Mutating a nanobody against NapD

The target was the bacterial periplasmic nitrate reductase chaperone NapD: MIIASGHIELNTEDDMNRVLEELKRRNVEVPFYSSGKILYVVEGESERQVKIVIEKLREIEGVREVFLSYYSLDGADKGEDFEI

The starting nanobody, numbered sequentially along its chain, was: QVQLVESGGGSAQPGGSLRLSCAVSGSSLIYFYMGWFRQAPGKQRELVARIRVSLDKPNYADSVKGRFTISRDNGWNTVYLQSNSLKPEDSAVYYCNVKVIGFDSGRFYNYWGQGTQVTVSS

Predicted starting complex, target first:
Amino acid sequence: MIIASGHIELNTEDDMNRVLEELKRRNVEVPFYSSGKILYVVEGESERQVKIVIEKLREIEGVREVFLSYYSLDGADKGEDFEI
Amino acid sequence: QVQLVESGGGSAQPGGSLRLSCAVSGSSLIYFYMGWFRQAPGKQRELVARIRVSLDKPNYADSVKGRFTISRDNGWNTVYLQSNSLKPEDSAVYYCNVKVIGFDSGRFYNYWGQGTQVTVSS
């Protein structure tokens, strides 16, 4: 199980609800959002699957930028941070 | 900054129970996981149980499934580990752990308590 996290910057704050709905449809976890920024967490069975999901987040209407900040194996997590 | 204070450790007989508590305090942070790890002498630290906070979903190591129960209060100020049917192999220092996600970046940070000893006699 692979976990990756980062944030999304929106074109405008008005896009918030639409982008949140689309993230929900894609089963993307959103721990927090505010002020045109959305935190996201993506998990999957492989690194490839997770990276594809993240790359496709840019395709959502209203998304300006997608940043990846964390990447780890959830099943192997011993409480250590691993930064990208 | 987050501060974690464990309590409830001690000695138990095989088959006994202990309830561990972790008081969590700090500035406004976005919590991703709250839970417990343990480390016995000569062994690597291992996950015992944790809650995926945004989902309120517990997860357990196979070695404790059905015996241990993780829970929390409504405000996420305290996380508990009810440890039942204790075995000598459960003897370890138990550490409270909180993994937070930074709002600015979405990056994860870990915070640890000081640890509390659990000893199960044979």
């Amino acid at each position: 199980m692979i976990i990756a996290s980062g944030h999304i910057e929106l074109n405008t704050e008005d896009d918030m609800n639409r982008v949140l709905e689309e993230l929900k449809r894609r089963n993307v976890e959103v721990p927090f959002y505010s002020s045109g920024k959305i935190l996201y967490v993506v998990e999957g069975e492989s690194e490839r699957q997770v990276k594809i999901v993240i790359e496709k987040l840019r395709e959502i209407e209203g998304v300006r930028e997608v940043f990846l900040s964390y990447y780890s194996l959830d099943g192997a997590d011993k409480g250590e941070d691993f930064e990208i | 900054q987050v501060q974690l204070v464990e309590s409830g450790g001690g000695s138990a007989q095989p088959g006994g129970s202990l309830r561990l508590s972790c008081a969590v305090s700090g500035s406004s942070l976005i919590y991703f996981y709250m839970g417990w790890f343990r480390q016995a002498p000569g062994k690597q630290r291992e996950l015992v149980a944790r809650i995926r906070v945004s989902l309120d979903k517990p997860n357990y190591a196979d070695s404790v499934k059905g015996r241990f129960t993780i829970s929390r209060d409504n405000g996420w100020n305290t996380v508990y580990l009810q440890s039942n049917s204790l075995k000598p192999e459960d003897s370890a220092v138990y550490y409270c752990n909180v993994k937070v996600i930074g709002f600015d970046s979405g990056r994860f940070y870990n915070y640890w308590g000081q640890g509390t000893q659990v000893t199960v006699s044979s």

All structures and effects described here were predicted by computation, and none was verified by measurement.

The nanobody mutation I30F was predicted to be unfavorable for binding. In CDR1, I30 had rested against target P31 and F32, and the mutant could not be placed reliably on NapD. An aromatic ring may have been too bulky for this hydrophobic patch. The starting design remained the current lead.

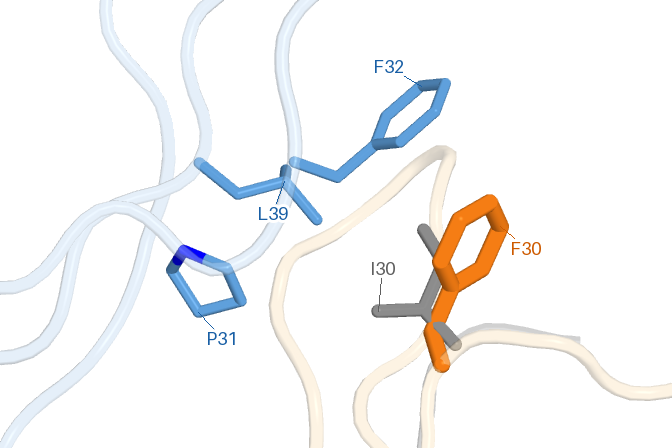
I30F near target P31, F32 and L39, with the old side chain gray, the new one orange and target residues blue. Only one of the repeated predictions is pictured each time, with dashes for its possible hydrogen bonds; the discussion ignores those that don't recur across predictions.

R52K in CDR2 and G102P in CDR3 together moved predicted binding downward. R52 had formed salt bridges with target E29 and E43, while G102 had grazed target L39. No dependable complex emerged, so the shorter cation and the stiffer backbone both remained possible causes. The pair was dropped.

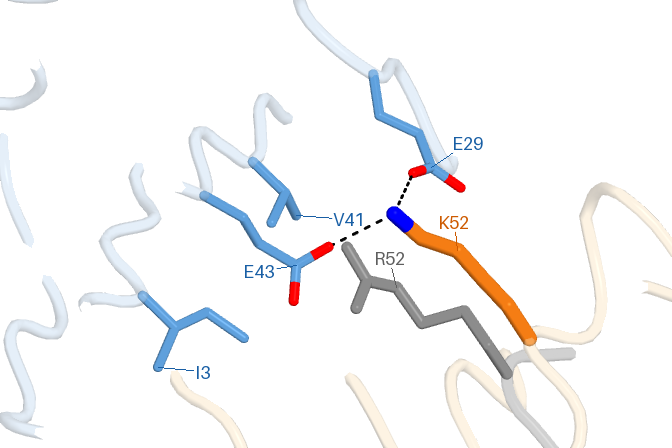
R52K near target I3, E29, V41 and E43.

With G102S and S105T in CDR3, the nanobody was expected to bind more tightly. S102 still only brushed target L39, and T105 kept the backbone hydrogen bond to target S69, so the contacts did not explain the gain. This mutant became the current lead.

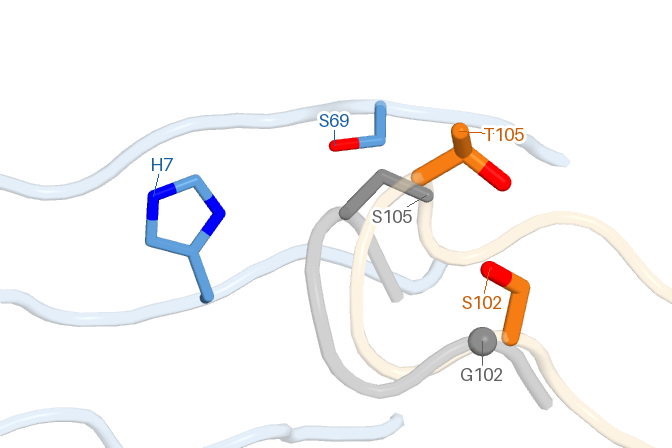
S105T and G102S with target H7 and S69.

Against the current lead, the computed effect of L29V, T105D and F108P was strongly negative. L29 in CDR1 had made no lasting contact, but in CDR3, T105 had bonded to target S69 and F108 had lain against target I3 and Y70. The mutant had no reliable placement and was discarded. Losing the aromatic ring was one plausible cause.

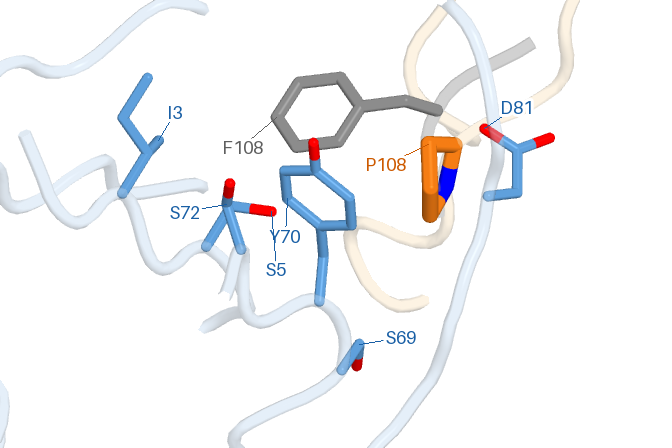
F108P near target I3, S5, Y70 and S72.

S102W with G106L was predicted to be highly unfavorable. S102 had sat at the edge of target L39, and the G106 backbone had bonded to target S5. Large side chains may have crowded CDR3 away from the target strands, although the modelled complex was too uncertain to show this. Neither was kept.

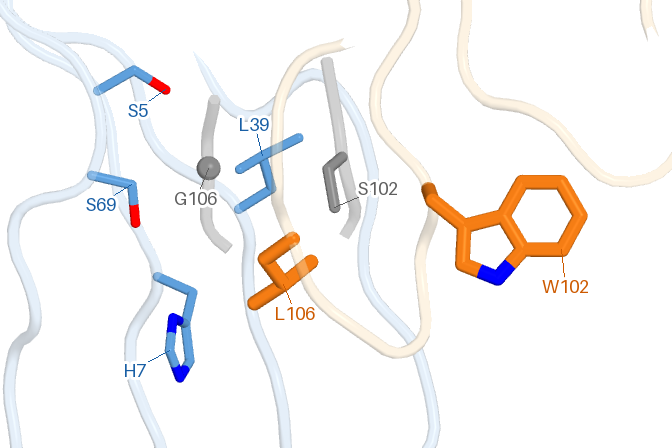
G106L and S102W with target S5, H7, L39 and S69.

I30Y, R107L and F108E sent predicted binding sharply downward. I30 had contacted target P31, F32 and L39, R107 had skimmed target Y70, and F108 had covered target I3 and Y70. The mutant found no convincing position and was rejected. A ring at position 30 or a charge in the nonpolar site of F108 could have been responsible.

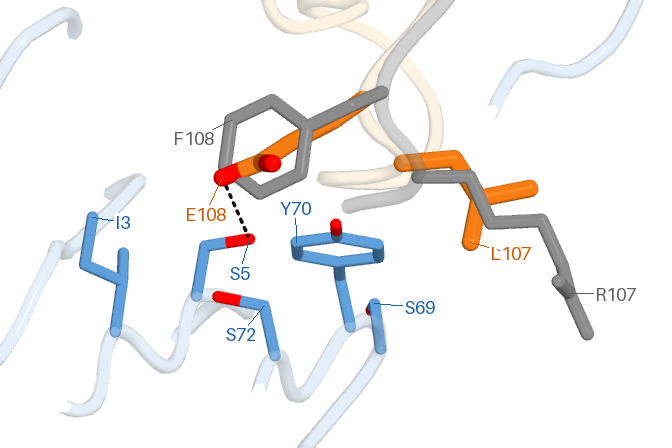
F108E and R107L with target I3, S5, S69 and Y70.

With S54A in CDR2, the nanobody was expected to bind less tightly. Serine had hydrogen-bonded to target E29, which alanine hardly reached. Nanobody L55 also lost contact with that glutamate, and nanobody N110 lost its hydrogen bond to target D81. The hydroxyl probably helped anchor CDR2, and S54 stayed.

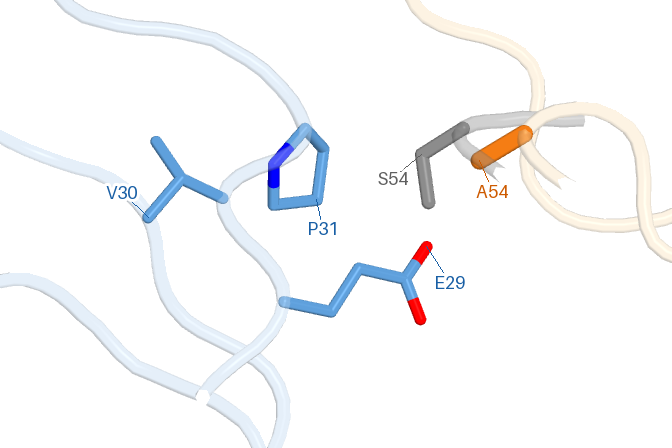
S54A near target E29, V30 and P31.

Compared with the current lead, I30V left computed binding essentially flat. Valine reached target P31, F32 and L39 as isoleucine had, suggesting that a smaller branched side chain could fit. Nanobody I101 gained contact with target P31, while nanobody Y33 lost a hydrogen bond to target D74. The current lead was unchanged.

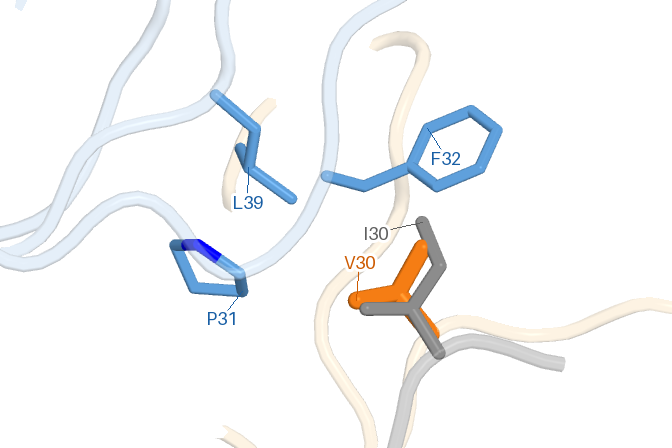
I30V near target P31, F32 and L39.

F32H in CDR1 with N110D in CDR3 was predicted to be very unfavorable. Histidine kept the phenylalanine's contact with target V41 but lost target I3. N110 had hydrogen-bonded to target D81, whereas aspartate put a negative charge near target D77. Repulsion from this acidic loop probably contributed, and both mutations were dropped.

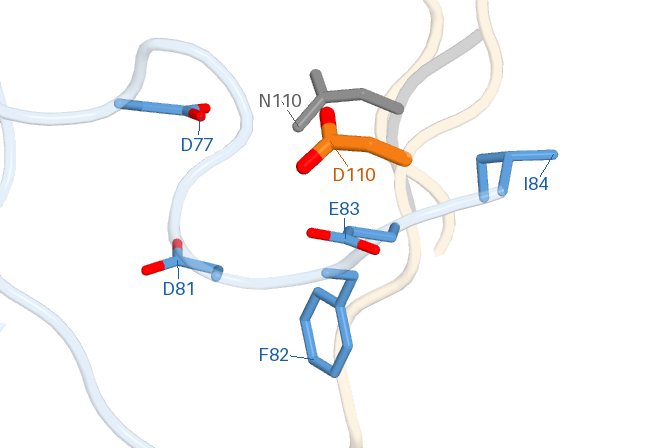
N110D near target D77, D81 and E83.

K99E in CDR3 moved predicted binding in neither direction appreciably. Lysine had only lightly touched target D77 and D81, and glutamate made no persistent contact, which may explain why the charge reversal was tolerated. Nanobody Y33 again lost its bond to target D74. K99 was retained.

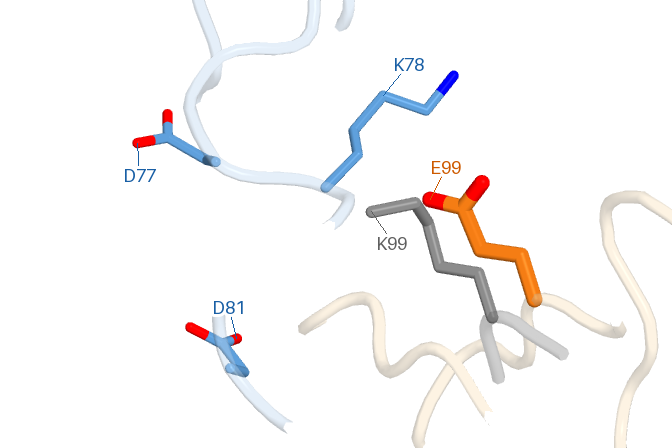
K99E near target D77, K78 and D81.

With F32R, the nanobody was expected to bind much less tightly. Its phenylalanine had leaned on target I3 and V41, and the arginine mutant gave no trustworthy complex. A charged group was probably a poor match for those nonpolar side chains, and the mutation was rejected.

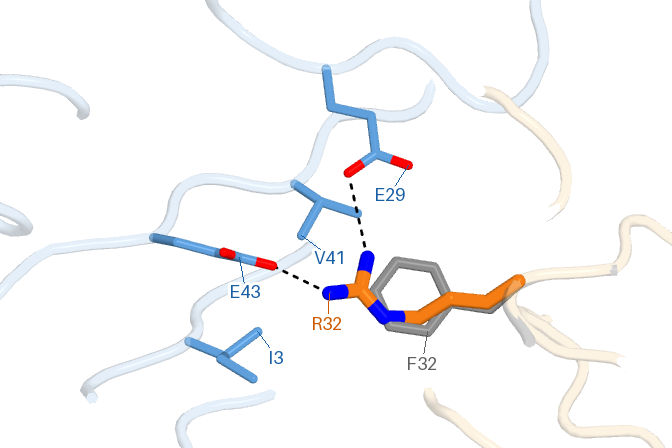
F32R near target I3, E29, V41 and E43.

The computed outcome of R50K and G106A, relative to the current lead, was positive. In CDR2, K50 kept the salt bridge to target D77 but gave up target D74. A106 preserved the backbone bond to target S5 and now nestled against target S5 and G6, suggesting room for a methyl group where leucine may have been too large. Nanobody K99 gained contact with target A76 and nanobody I101 with target P31, while losses included the T105 bond to target S69. Both mutations were carried forward, their separate contributions unknown.

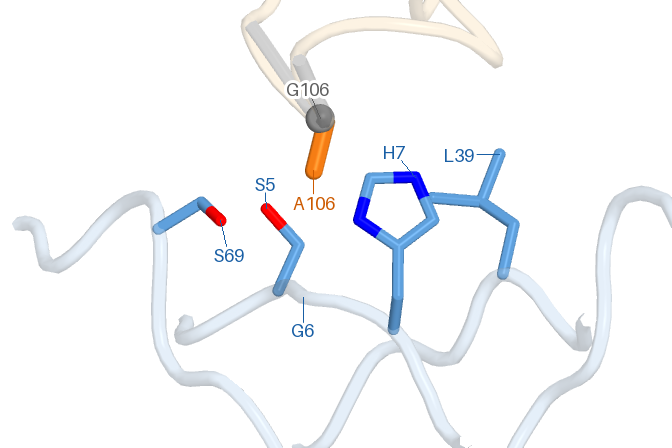
G106A near target S5, G6 and H7.

F32W, K50H and K99I were together predicted to be neutral. W32 kept target V41, reached target I3 and hydrogen-bonded to target E29. H50 lost the salt bridge to target D77, and I99 exchanged target A76 for F82. New packing may have offset the lost polar contacts, and the current lead stood.

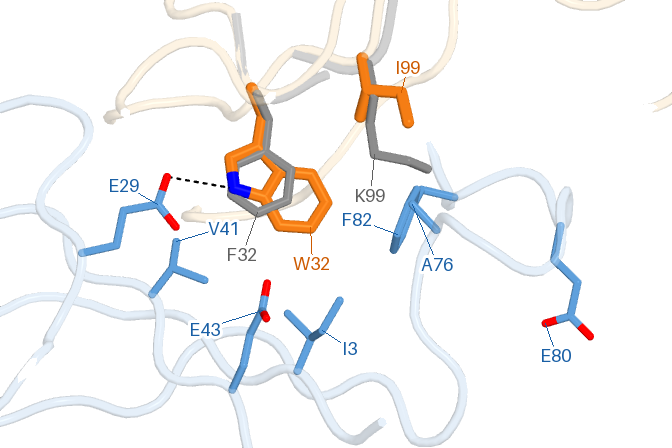
F32W and K99I with target I3, E29, V41, A76 and F82.

I30V, K50N and R52K shifted predicted binding upward. V30 held target P31 but lost target F32, N50 released target D77, and K52 bridged to target E43 but no longer E29. The gains appeared elsewhere: nanobody F32 met target P31, and nanobody Y33 contacted target I3 and hydrogen-bonded to target E43. CDR1 may thus have settled more closely, though no single mutation could be credited. This mutant became the current lead, even though R52K had earlier been part of a losing pair.

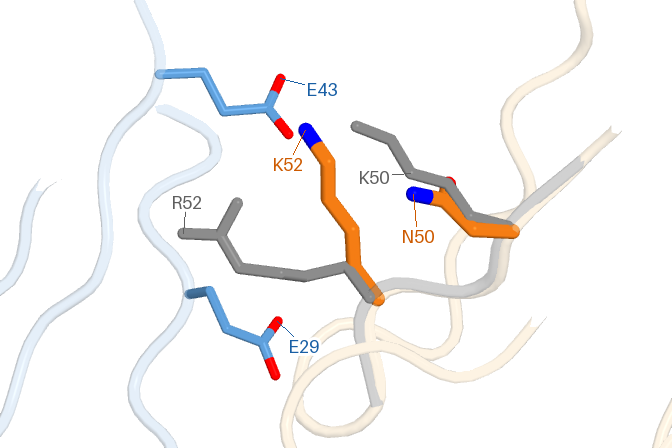
R52K and K50N near target E29 and E43, with the previous nanobody overlaid on the new pose.

With the reversion V30I, the nanobody was expected to bind more tightly. Isoleucine kept target P31 and regained target F32, probably through its extra carbon. Valine had reached both in the earlier neutral comparison, so the added length seemed to matter only where valine fell short. I30 was carried forward.

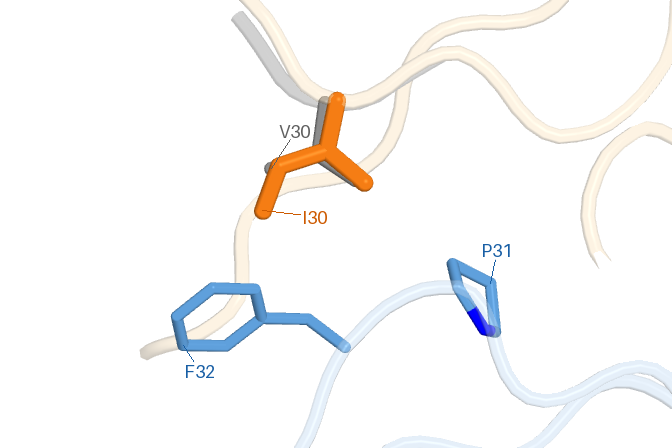
V30I near target P31 and F32.

Set against the current lead, K99R with S102I gave a strongly negative computed result. K99 had contacted target I3 and formed a salt bridge with target D74, whereas arginine engaged target A76 instead. I102, like serine, only grazed target L39. Nanobody V53 and S54 also lost their backbone bonds to target E29, suggesting that the disturbance spread to CDR2. Neither mutation was kept.

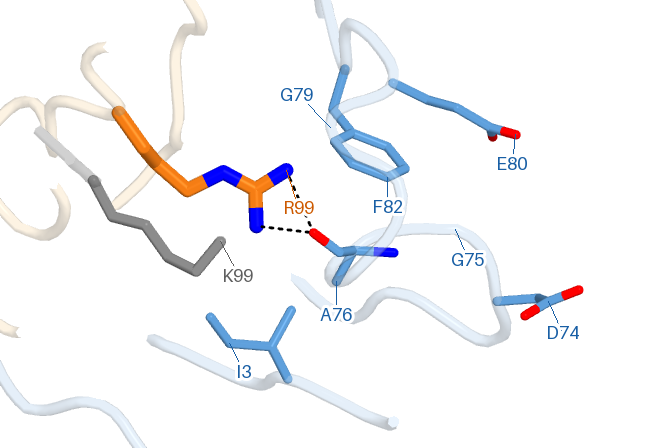
K99R near target I3, D74 and A76.

K52R with I101L in CDR3 was predicted to be markedly unfavorable. R52 regained the salt bridge to target E29, and L101 still met target P31 and L39. However, the nanobody shifted, its F32 losing target E29 and P31 and its Y33 losing target I3. These losses apparently outweighed new contacts, including those with target F82, and the pair was discarded.

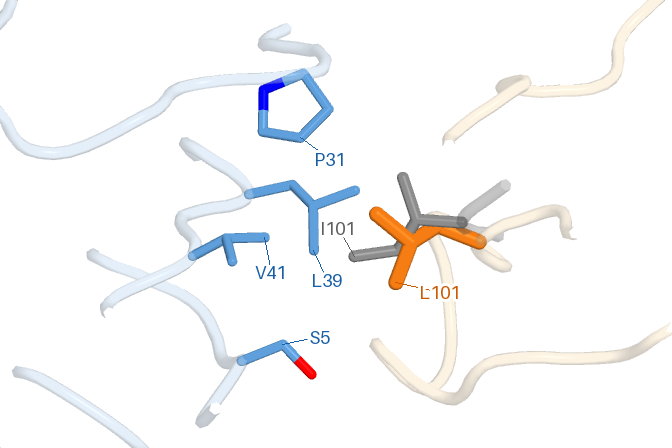
I101L near target S5, P31, L39 and V41.

The best design overall carried R50N, R52K, G102S, S105T and G106A. Its interface was modelled with confidence, and it was predicted to bind far better than the start: QVQLVESGGGSAQPGGSLRLSCAVSGSSLIYFYMGWFRQAPGKQRELVANIKVSLDKPNYADSVKGRFTISRDNGWNTVYLQSNSLKPEDSAVYYCNVKVISFDTARFYNYWGQGTQVTVSS

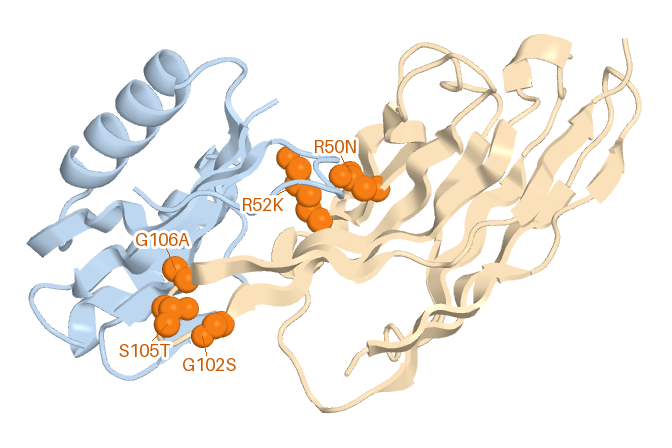
The final complex, with NapD pale blue, the nanobody pale orange and side chains that differ from the start as orange spheres.

The predictions favored a hydrophobic center against the NapD strands. Nanobody I30 and I101 supplied branched side chains around target P31, and an aromatic residue at nanobody position 32 covered target V41. Nanobody F108 lay against target I3 and Y70, while F103, which was never varied, spanned target H7, F32 and L39. A small residue at position 106 suited the close backbone approach to target S5.

Around this center, the predictions favored polar partners for acidic residues: nanobody S54 for target E29, nanobody Y33 and K52 for target E43, and nanobody K99, R45 and R107 for target D74, D77 and E83, respectively. A salt bridge from position 50 was dispensable. Single mutations argued against phenylalanine at position 30, arginine at 32 and removing the hydroxyl at 54. Combined mutants suggested, less firmly, avoiding proline or bulk at 102, a large residue at 106, loss of the ring at 108 and a negative charge at 110.